The starting design is a 77-residue, three-helix minibinder, modelled against a mostly helical face of an SCP2 sterol-binding domain-containing protein from Nocardia jiangxiensis.

Target: MHAAGEFPQLGEGRASGEGEFLRSAQARWDRPGHRRAVSFLSEQGAAAEQFRAEWALVFVADSLEPDALRNLAVDYEFHIDDSVARMRISDGRAEITTGTSEIPATAVLRSDAATVGAIAGGRLTVTDAVMHGRIRPEGDPEALQTLLTLLNTQVKSLVAQVGGPERSGTA

Starting design: MSKEEKIFIRIPKKLREIRDAIGHGGFRAVMEELQERYYYLEKKEEEGTITEEEEIELEVVVAVTMILTDIRKNFLN

Modelled complex:
Amino acid sequence: MHAAGEFPQLGEGRASGEGEFLRSAQARWDRPGHRRAVSFLSEQGAAAEQFRAEWALVFVADSLEPDALRNLAVDYEFHIDDSVARMRISDGRAEITTGTSEIPATAVLRSDAATVGAIAGGRLTVTDAVMHGRIRPEGDPEALQTLLTLLNTQVKSLVAQVGGPERSGTA
Amino acid sequence: MSKEEKIFIRIPKKLREIRDAIGHGGFRAVMEELQERYYYLEKKEEEGTITEEEEIELEVVVAVTMILTDIRKNFLN
């Protein structure tokens, strides 16, 4: 993309496309008239927190490495406050859906939106959350151990990706 | 029902649809689809060919994009 004269000071299309998209969408979002929608989702307290917690689970699942999942066939059910989500791991992928299923979950984890958010943000480890009763696991012990290992590994990876502290070995 | 009310009702529905779809294509694929749809609709708006339903969709795409970006940023701090 050496058309610098056609697009002054803008980055290349494909490589910086998401950045330009987000800036364009942000500029449109900042126009008058959008504040009500922002107020709804960012100021609805428990409802907004619930959406954020469910999406944190999606972002964590999306970040799981396919190689770590390759030989797993397991189904987890998460209760985050009053909401239910299922994480199905198969064929090297983790897939999140809402609601319960006729297929029995291999294990169930019960928690709340604040706990899920703290774990996803690296402010709380999954192990500590379980030890303090903030996550209450039920079901197949081997499946639970596998999940806790995956989540602990993935949270550490996410912190490293965003340039987190160089405190090696500290969780 | 006003245009703003239609937008407001559709935002949570779209977020749930995207959530349900992510396991099939990953978050990157979802953002690329939002981007493609955004620019398609924005071009129709610039050309004056955008319909009222498409104007509503454009605003929903923008809102959903900003909400997801904010959530991702807050969880990757």

Binder helix 1 lies along the target's Phe40 and Trp55, while helix 2 brings Tyr38 and Tyr39 up to the target's Phe21. Helix 3 crosses the site from the target's Arg28 and Trp29 to its Phe59. The structures and binding changes described here all come from computation, and none has been measured.

## Step 1: Glu53→Asp

Glu53→Asp leaves predicted affinity essentially unchanged. This helix 3 position makes no steady target contact with either side chain, so shortening the acid has little to act on. The starting design remains the running best.

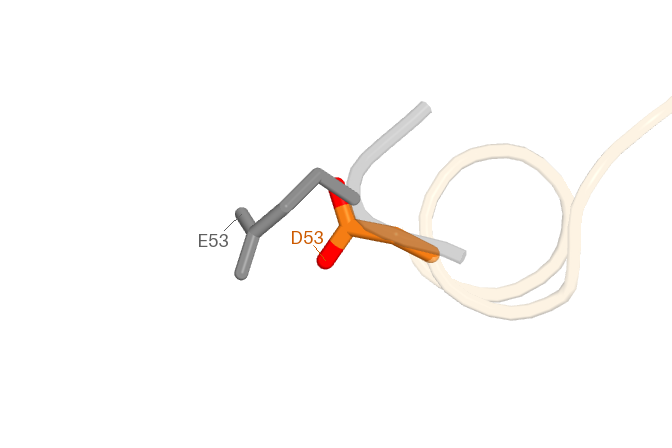
Glu53→Asp, with the old side chain gray and the new one orange; target residues, blue in these close-ups, are too distant to appear here. Each close-up shows one of several predicted models, with close polar atoms joined by dashes; only those that persist from model to model count as bonds in the text.

## Step 2: Ile18→Met

Ile18→Met, in helix 1, is predicted to have little effect on binding. Isoleucine rests against the target's Trp55, a contact that methionine does not hold. The pose shifts, and binder Val30 meets Trp55 while binder Ile22 leaves it. Gains and losses may cancel, and the substitution is not kept.

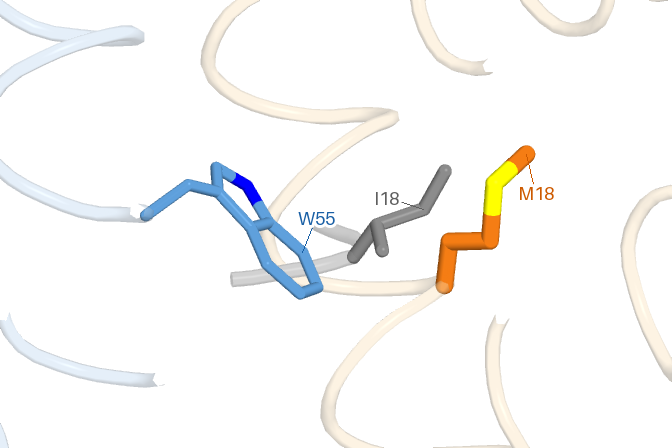
Ile18→Met beside the target's Trp55.

## Step 3: Leu76→Phe

With Leu76→Phe, predicted affinity stays about level. Leucine, in the binder's tail, touches the target's Leu158 and Val162, and the larger ring also reaches Phe59 and Ala120. The wider contact brings no evident benefit, so leucine stays.

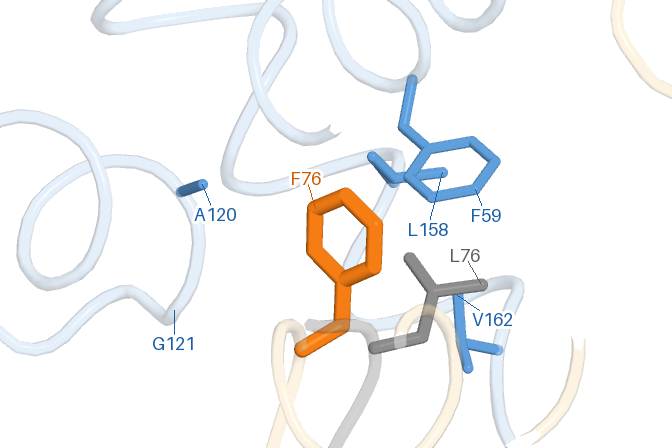
Leu76→Phe among the target's Phe59, Ala120, Leu158 and Val162.

## Step 4: Asn77→Leu

Asn77→Leu is expected to neither enhance nor reduce affinity. The terminal asparagine has no steady partner, and leucine only grazes the target's Val162, probably burying too little surface to matter. The running best is unchanged.

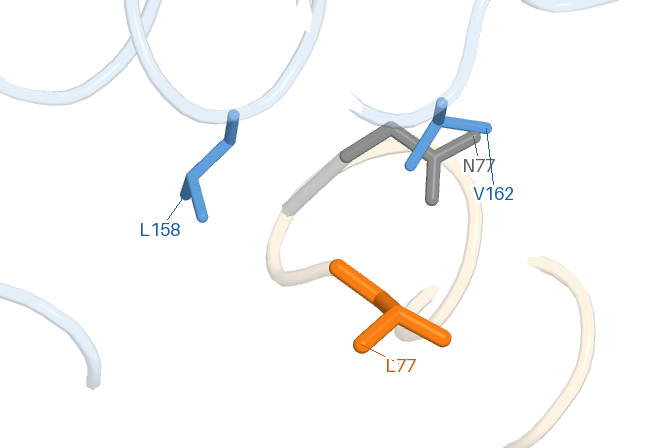
Asn77→Leu near the target's Leu158 and Val162, with the old binder overlaid on the new pose.

## Step 5: Gly26→Ile

Gly26→Ile is predicted to impair binding severely. Glycine sits in the loop between helices 1 and 2, just brushing the target's Asp62. With isoleucine the complex cannot be modelled reliably, so there are no new contacts to compare. A bulky, β-branched residue may crowd the target or prevent a turn that glycine allows. Glycine is retained.

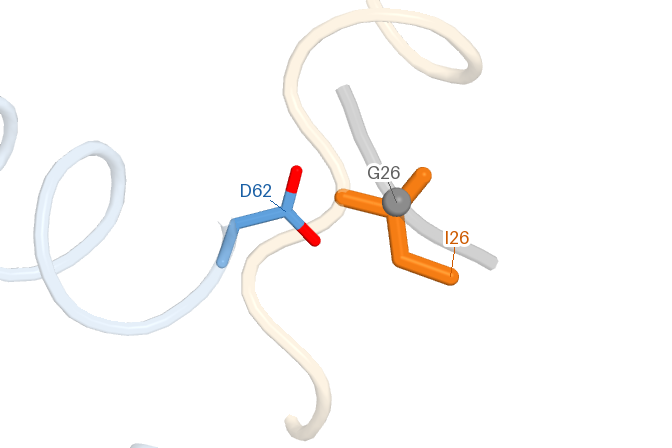
Gly26→Ile next to the target's Asp62.

## Step 6: Ile71→Leu

Ile71→Leu is predicted to stabilize the complex. From helix 3, isoleucine contacts only the target's Arg52, whereas leucine also reaches Phe51, Trp55 and Phe59. The two are the same size, but leucine branches farther from the backbone, which seems to suit this aromatic cluster. Although binder Arg19 loses its salt bridge to the target's Glu54, this design becomes the running best.

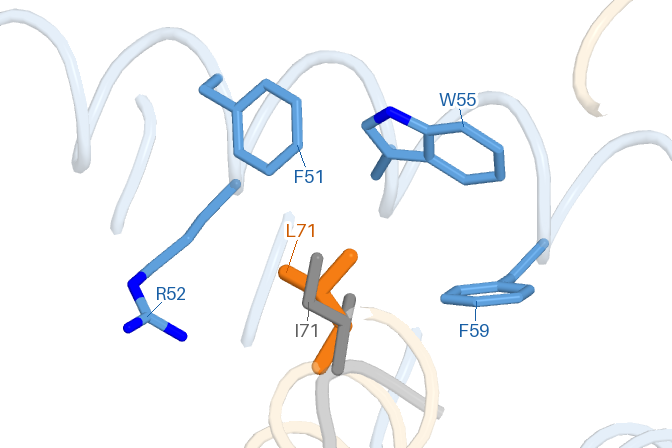
Ile71→Leu with the target's Phe51, Arg52, Trp55 and Phe59.

## Step 7: Thr69→Asp

Thr69→Asp makes no appreciable difference to predicted affinity. Aspartate sits more closely against the target's Leu22 than threonine does, though a carboxylate has little to offer a leucine. The pose shifts, gaining a salt bridge from binder Arg72 to target Glu18 and losing one from binder Glu4 to target Arg36. The substitution is set aside.

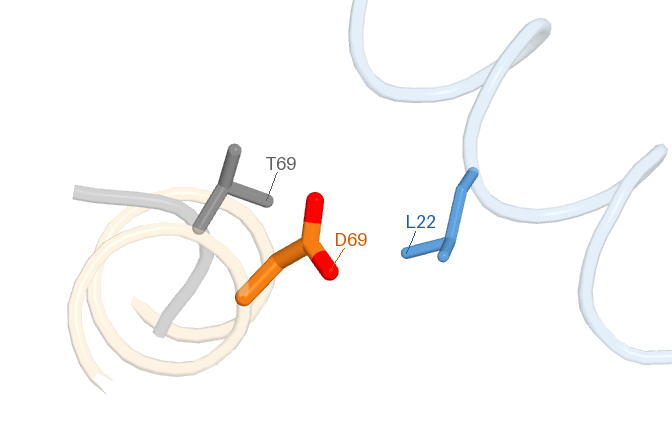
Thr69→Asp beside the target's Leu22.

## Step 8: Met66→Ile

Predicted binding is much the same after Met66→Ile. Both side chains reach from helix 3 to the target's Ala25, Gln26 and Trp29, suggesting that this patch accepts more than one hydrophobic shape. Methionine stays.

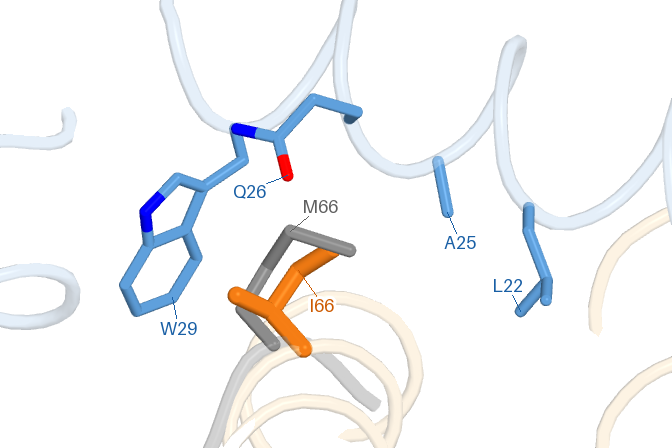
Met66→Ile against the target's Ala25, Gln26 and Trp29.

## Step 9: Arg19→Glu

Arg19→Glu is expected to reduce affinity. In the running best, this helix 1 arginine lies across the target's Trp55 and Val58. Glutamate touches Trp55 and Phe51 but puts a negative charge near the target's Glu54, and that repulsion is a likely cause. Binder Leu71 also loses contact with the target's Phe59. The substitution is dropped.

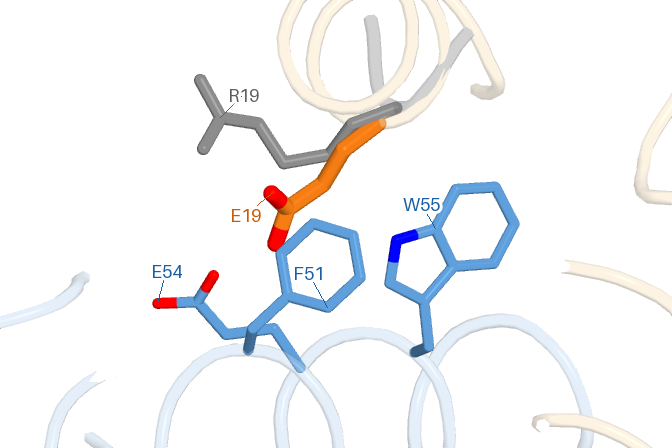
Arg19→Glu near the target's Phe51, Glu54 and Trp55, with the old binder overlaid on the new pose.

## Step 10: Ile22→Met and Gln35→Ala

Together, Ile22→Met and Gln35→Ala are predicted to be about neutral. In helix 1, methionine keeps isoleucine's contacts with the target's Trp55, Val58 and Asp62 and adds Phe59. In helix 2, alanine still meets the target's Phe21 and adds Phe7. Binder Asp70, however, loses its salt bridge to target Arg52. The individual effects cannot be separated, and neither substitution is kept.

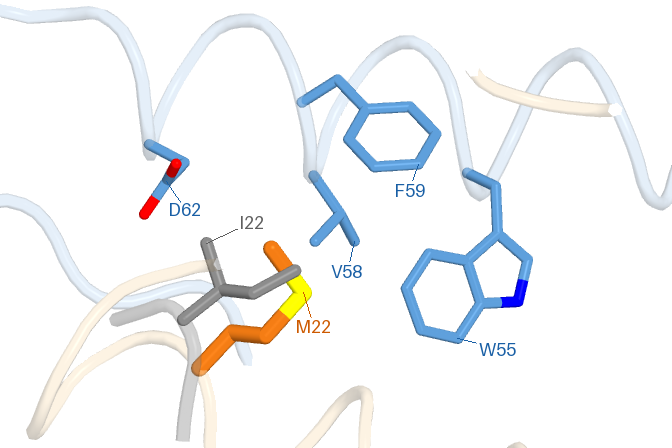
Ile22→Met with the target's Trp55, Val58, Phe59 and Asp62.

## Step 11: Arg19→Tyr

Predicted affinity is higher with Arg19→Tyr. Tyrosine retains arginine's contacts with the target's Trp55 and Val58 and extends to Glu54 and Thr98. A broad, uncharged ring plausibly covers this surface well without the repulsion that glutamate brings.

The pose also shifts, so the benefit may be shared: binder Arg16 now forms a salt bridge with target Glu54, and binder Asp20 makes a backbone hydrogen bond with target Thr98. Tyr19 joins Leu71 in the running best.

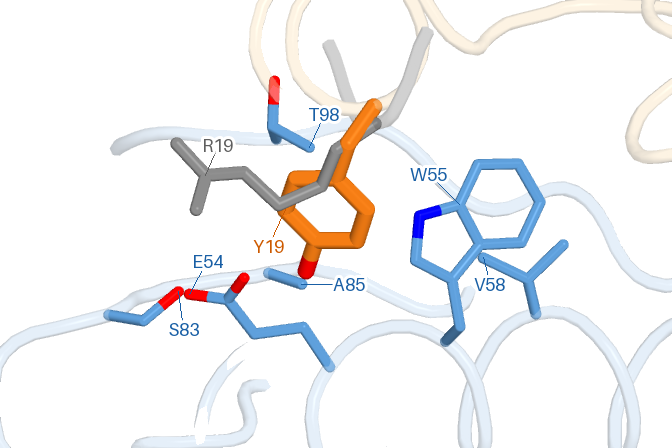
Arg19→Tyr among the target's Glu54, Trp55, Val58 and Thr98, with the old binder overlaid on the new pose.

## Step 12: Ile11→Leu and Glu59→Lys

The combination of Ile11→Leu and Glu59→Lys is predicted to destabilize the complex. In helix 1, position 11 trades the target's Val38 for Ala37 and Phe40. In helix 3, lysine still touches the target's His34 but loses glutamate's hydrogen bond to it and the salt bridge to target Arg28, which binder Glu42 now engages. Reversing the charge beside an arginine is the likelier culprit, but neither substitution is tested alone. Both are discarded.

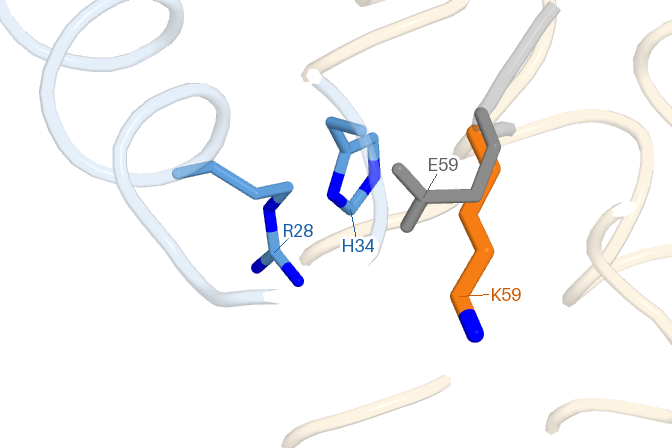
Glu59→Lys near the target's Arg28 and His34.

## Step 13: Pro12→Met and Arg28→Glu

Pro12→Met with Arg28→Glu is predicted to improve binding. Proline touches the target's Phe40, and methionine extends that contact to Leu41 while restoring a backbone NH to helix 1. Binder position 28, in helix 2, has no steady target contact before or after, although nearby Glu32 loses a salt bridge to target Arg14. Binder Tyr38 gains a hydrogen bond to the target's own Arg28.

Methionine offers the more direct explanation, but the credit belongs to the pair, and both enter the running best.

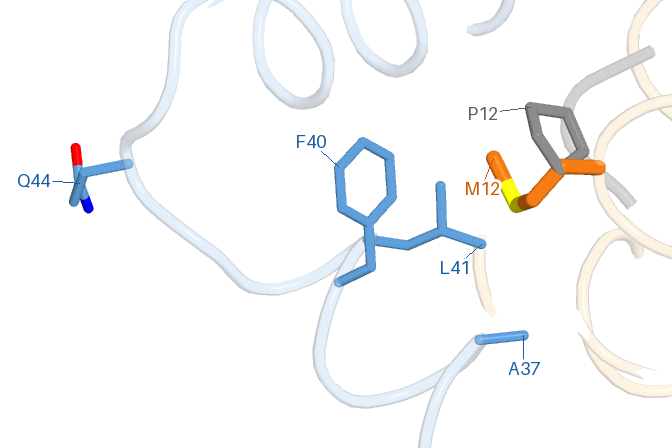
Pro12→Met beside the target's Phe40 and Leu41.

## Step 14: Arg72→Thr

Predicted affinity is far lower with Arg72→Thr. This helix 3 arginine lies against the target's Phe59, forms a salt bridge with Asp62 and hydrogen-bonds to Ser63. Threonine keeps only the Phe59 contact, and losing both polar interactions probably accounts for much of the drop. Binder Leu71 also slips off the target's Phe51. Arginine stays.

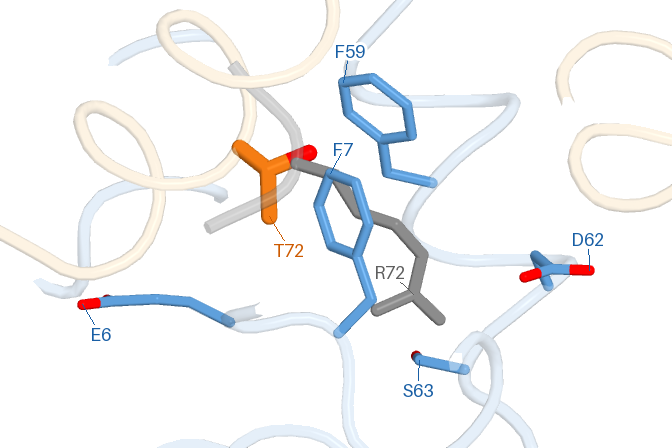
Arg72→Thr with the target's Phe59, Asp62 and Ser63.

## Step 15: Glu4→Met and Glu5→Thr

Glu4→Met and Glu5→Thr together are expected to reduce affinity. At the start of helix 1, Glu4 only skims the target's Pro32, and methionine settles against Gly33. Glu5 forms a salt bridge with the target's Arg36, whereas threonine finds no steady partner. That lost charge pair may explain the result, though it is not isolated. The running best keeps both glutamates.

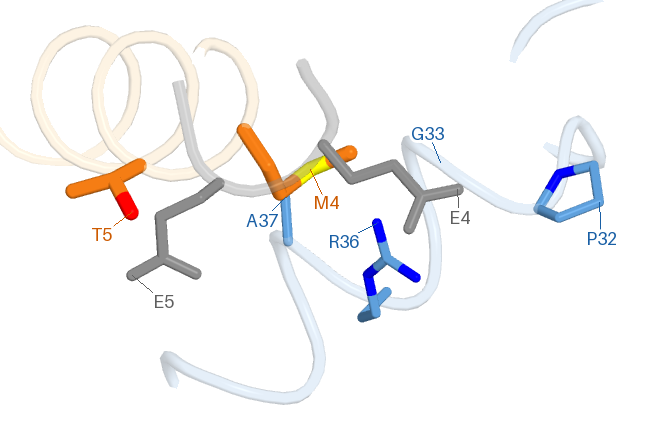
Glu4→Met and Glu5→Thr near the target's Pro32, Gly33 and Arg36.

## Step 16: Arg72→Asn

Arg72→Asn is predicted to impair binding. Like threonine, asparagine touches the target's Phe59 but loses the links to Asp62 and Ser63, suggesting that polarity cannot replace arginine's length and charge. The penalty is smaller than threonine's, perhaps because the surrounding contacts survive. It is not carried forward.

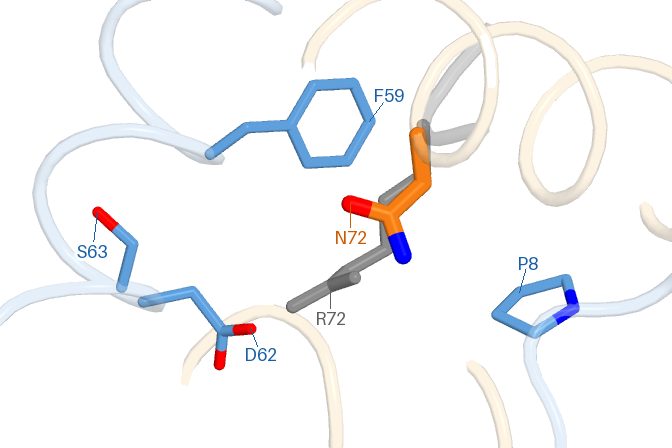
Arg72→Asn with the target's Phe59, Asp62 and Ser63.

## The final design and what this target wants

The best design overall is the one from step 13. It carries Pro12→Met, Arg19→Tyr, Arg28→Glu and Ile71→Leu, and has a confidently modelled interface and much higher predicted affinity than the start.

Final design: MSKEEKIFIRIMKKLREIYDAIGHGGFEAVMEELQERYYYLEKKEEEGTITEEEEIELEVVVAVTMILTDLRKNFLN

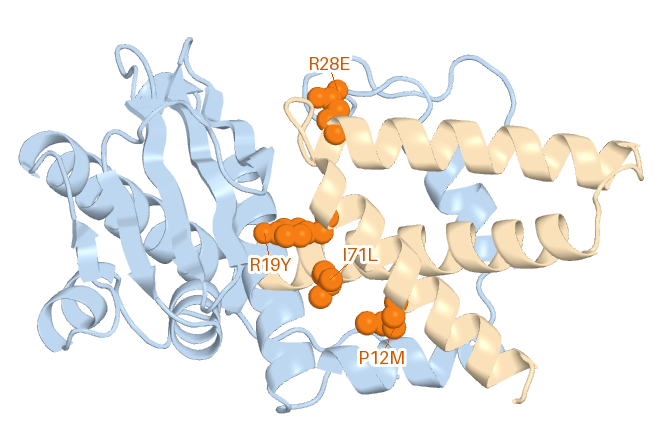
The final complex, with the target pale blue, the binder pale orange and the side chains that differ from the start as orange spheres.

The predictions favor well-fitted hydrophobic side chains around the target's Phe51, Trp55 and Phe59: leucine at binder position 71 and tyrosine at 19. They also favor Met12, against the target's Phe40 and Leu41, though only as tested with binder Glu28. Binder Tyr38 and Tyr39, never varied, cover the target's Phe21, and position 66 accepts methionine or isoleucine against target Trp29.

Around this core, the predictions favor complementary charges, above all binder Arg72 reaching the target's Asp62 and Ser63. Paired substitutions suggest, less firmly, keeping binder Glu5 by target Arg36 and binder Glu59 by target Arg28 and His34.

They disfavor an acid at binder position 19, short neutral residues at 72 and isoleucine in place of the loop's Gly26. Extra hydrophobic bulk at binder positions 76 and 77 brings no predicted gain.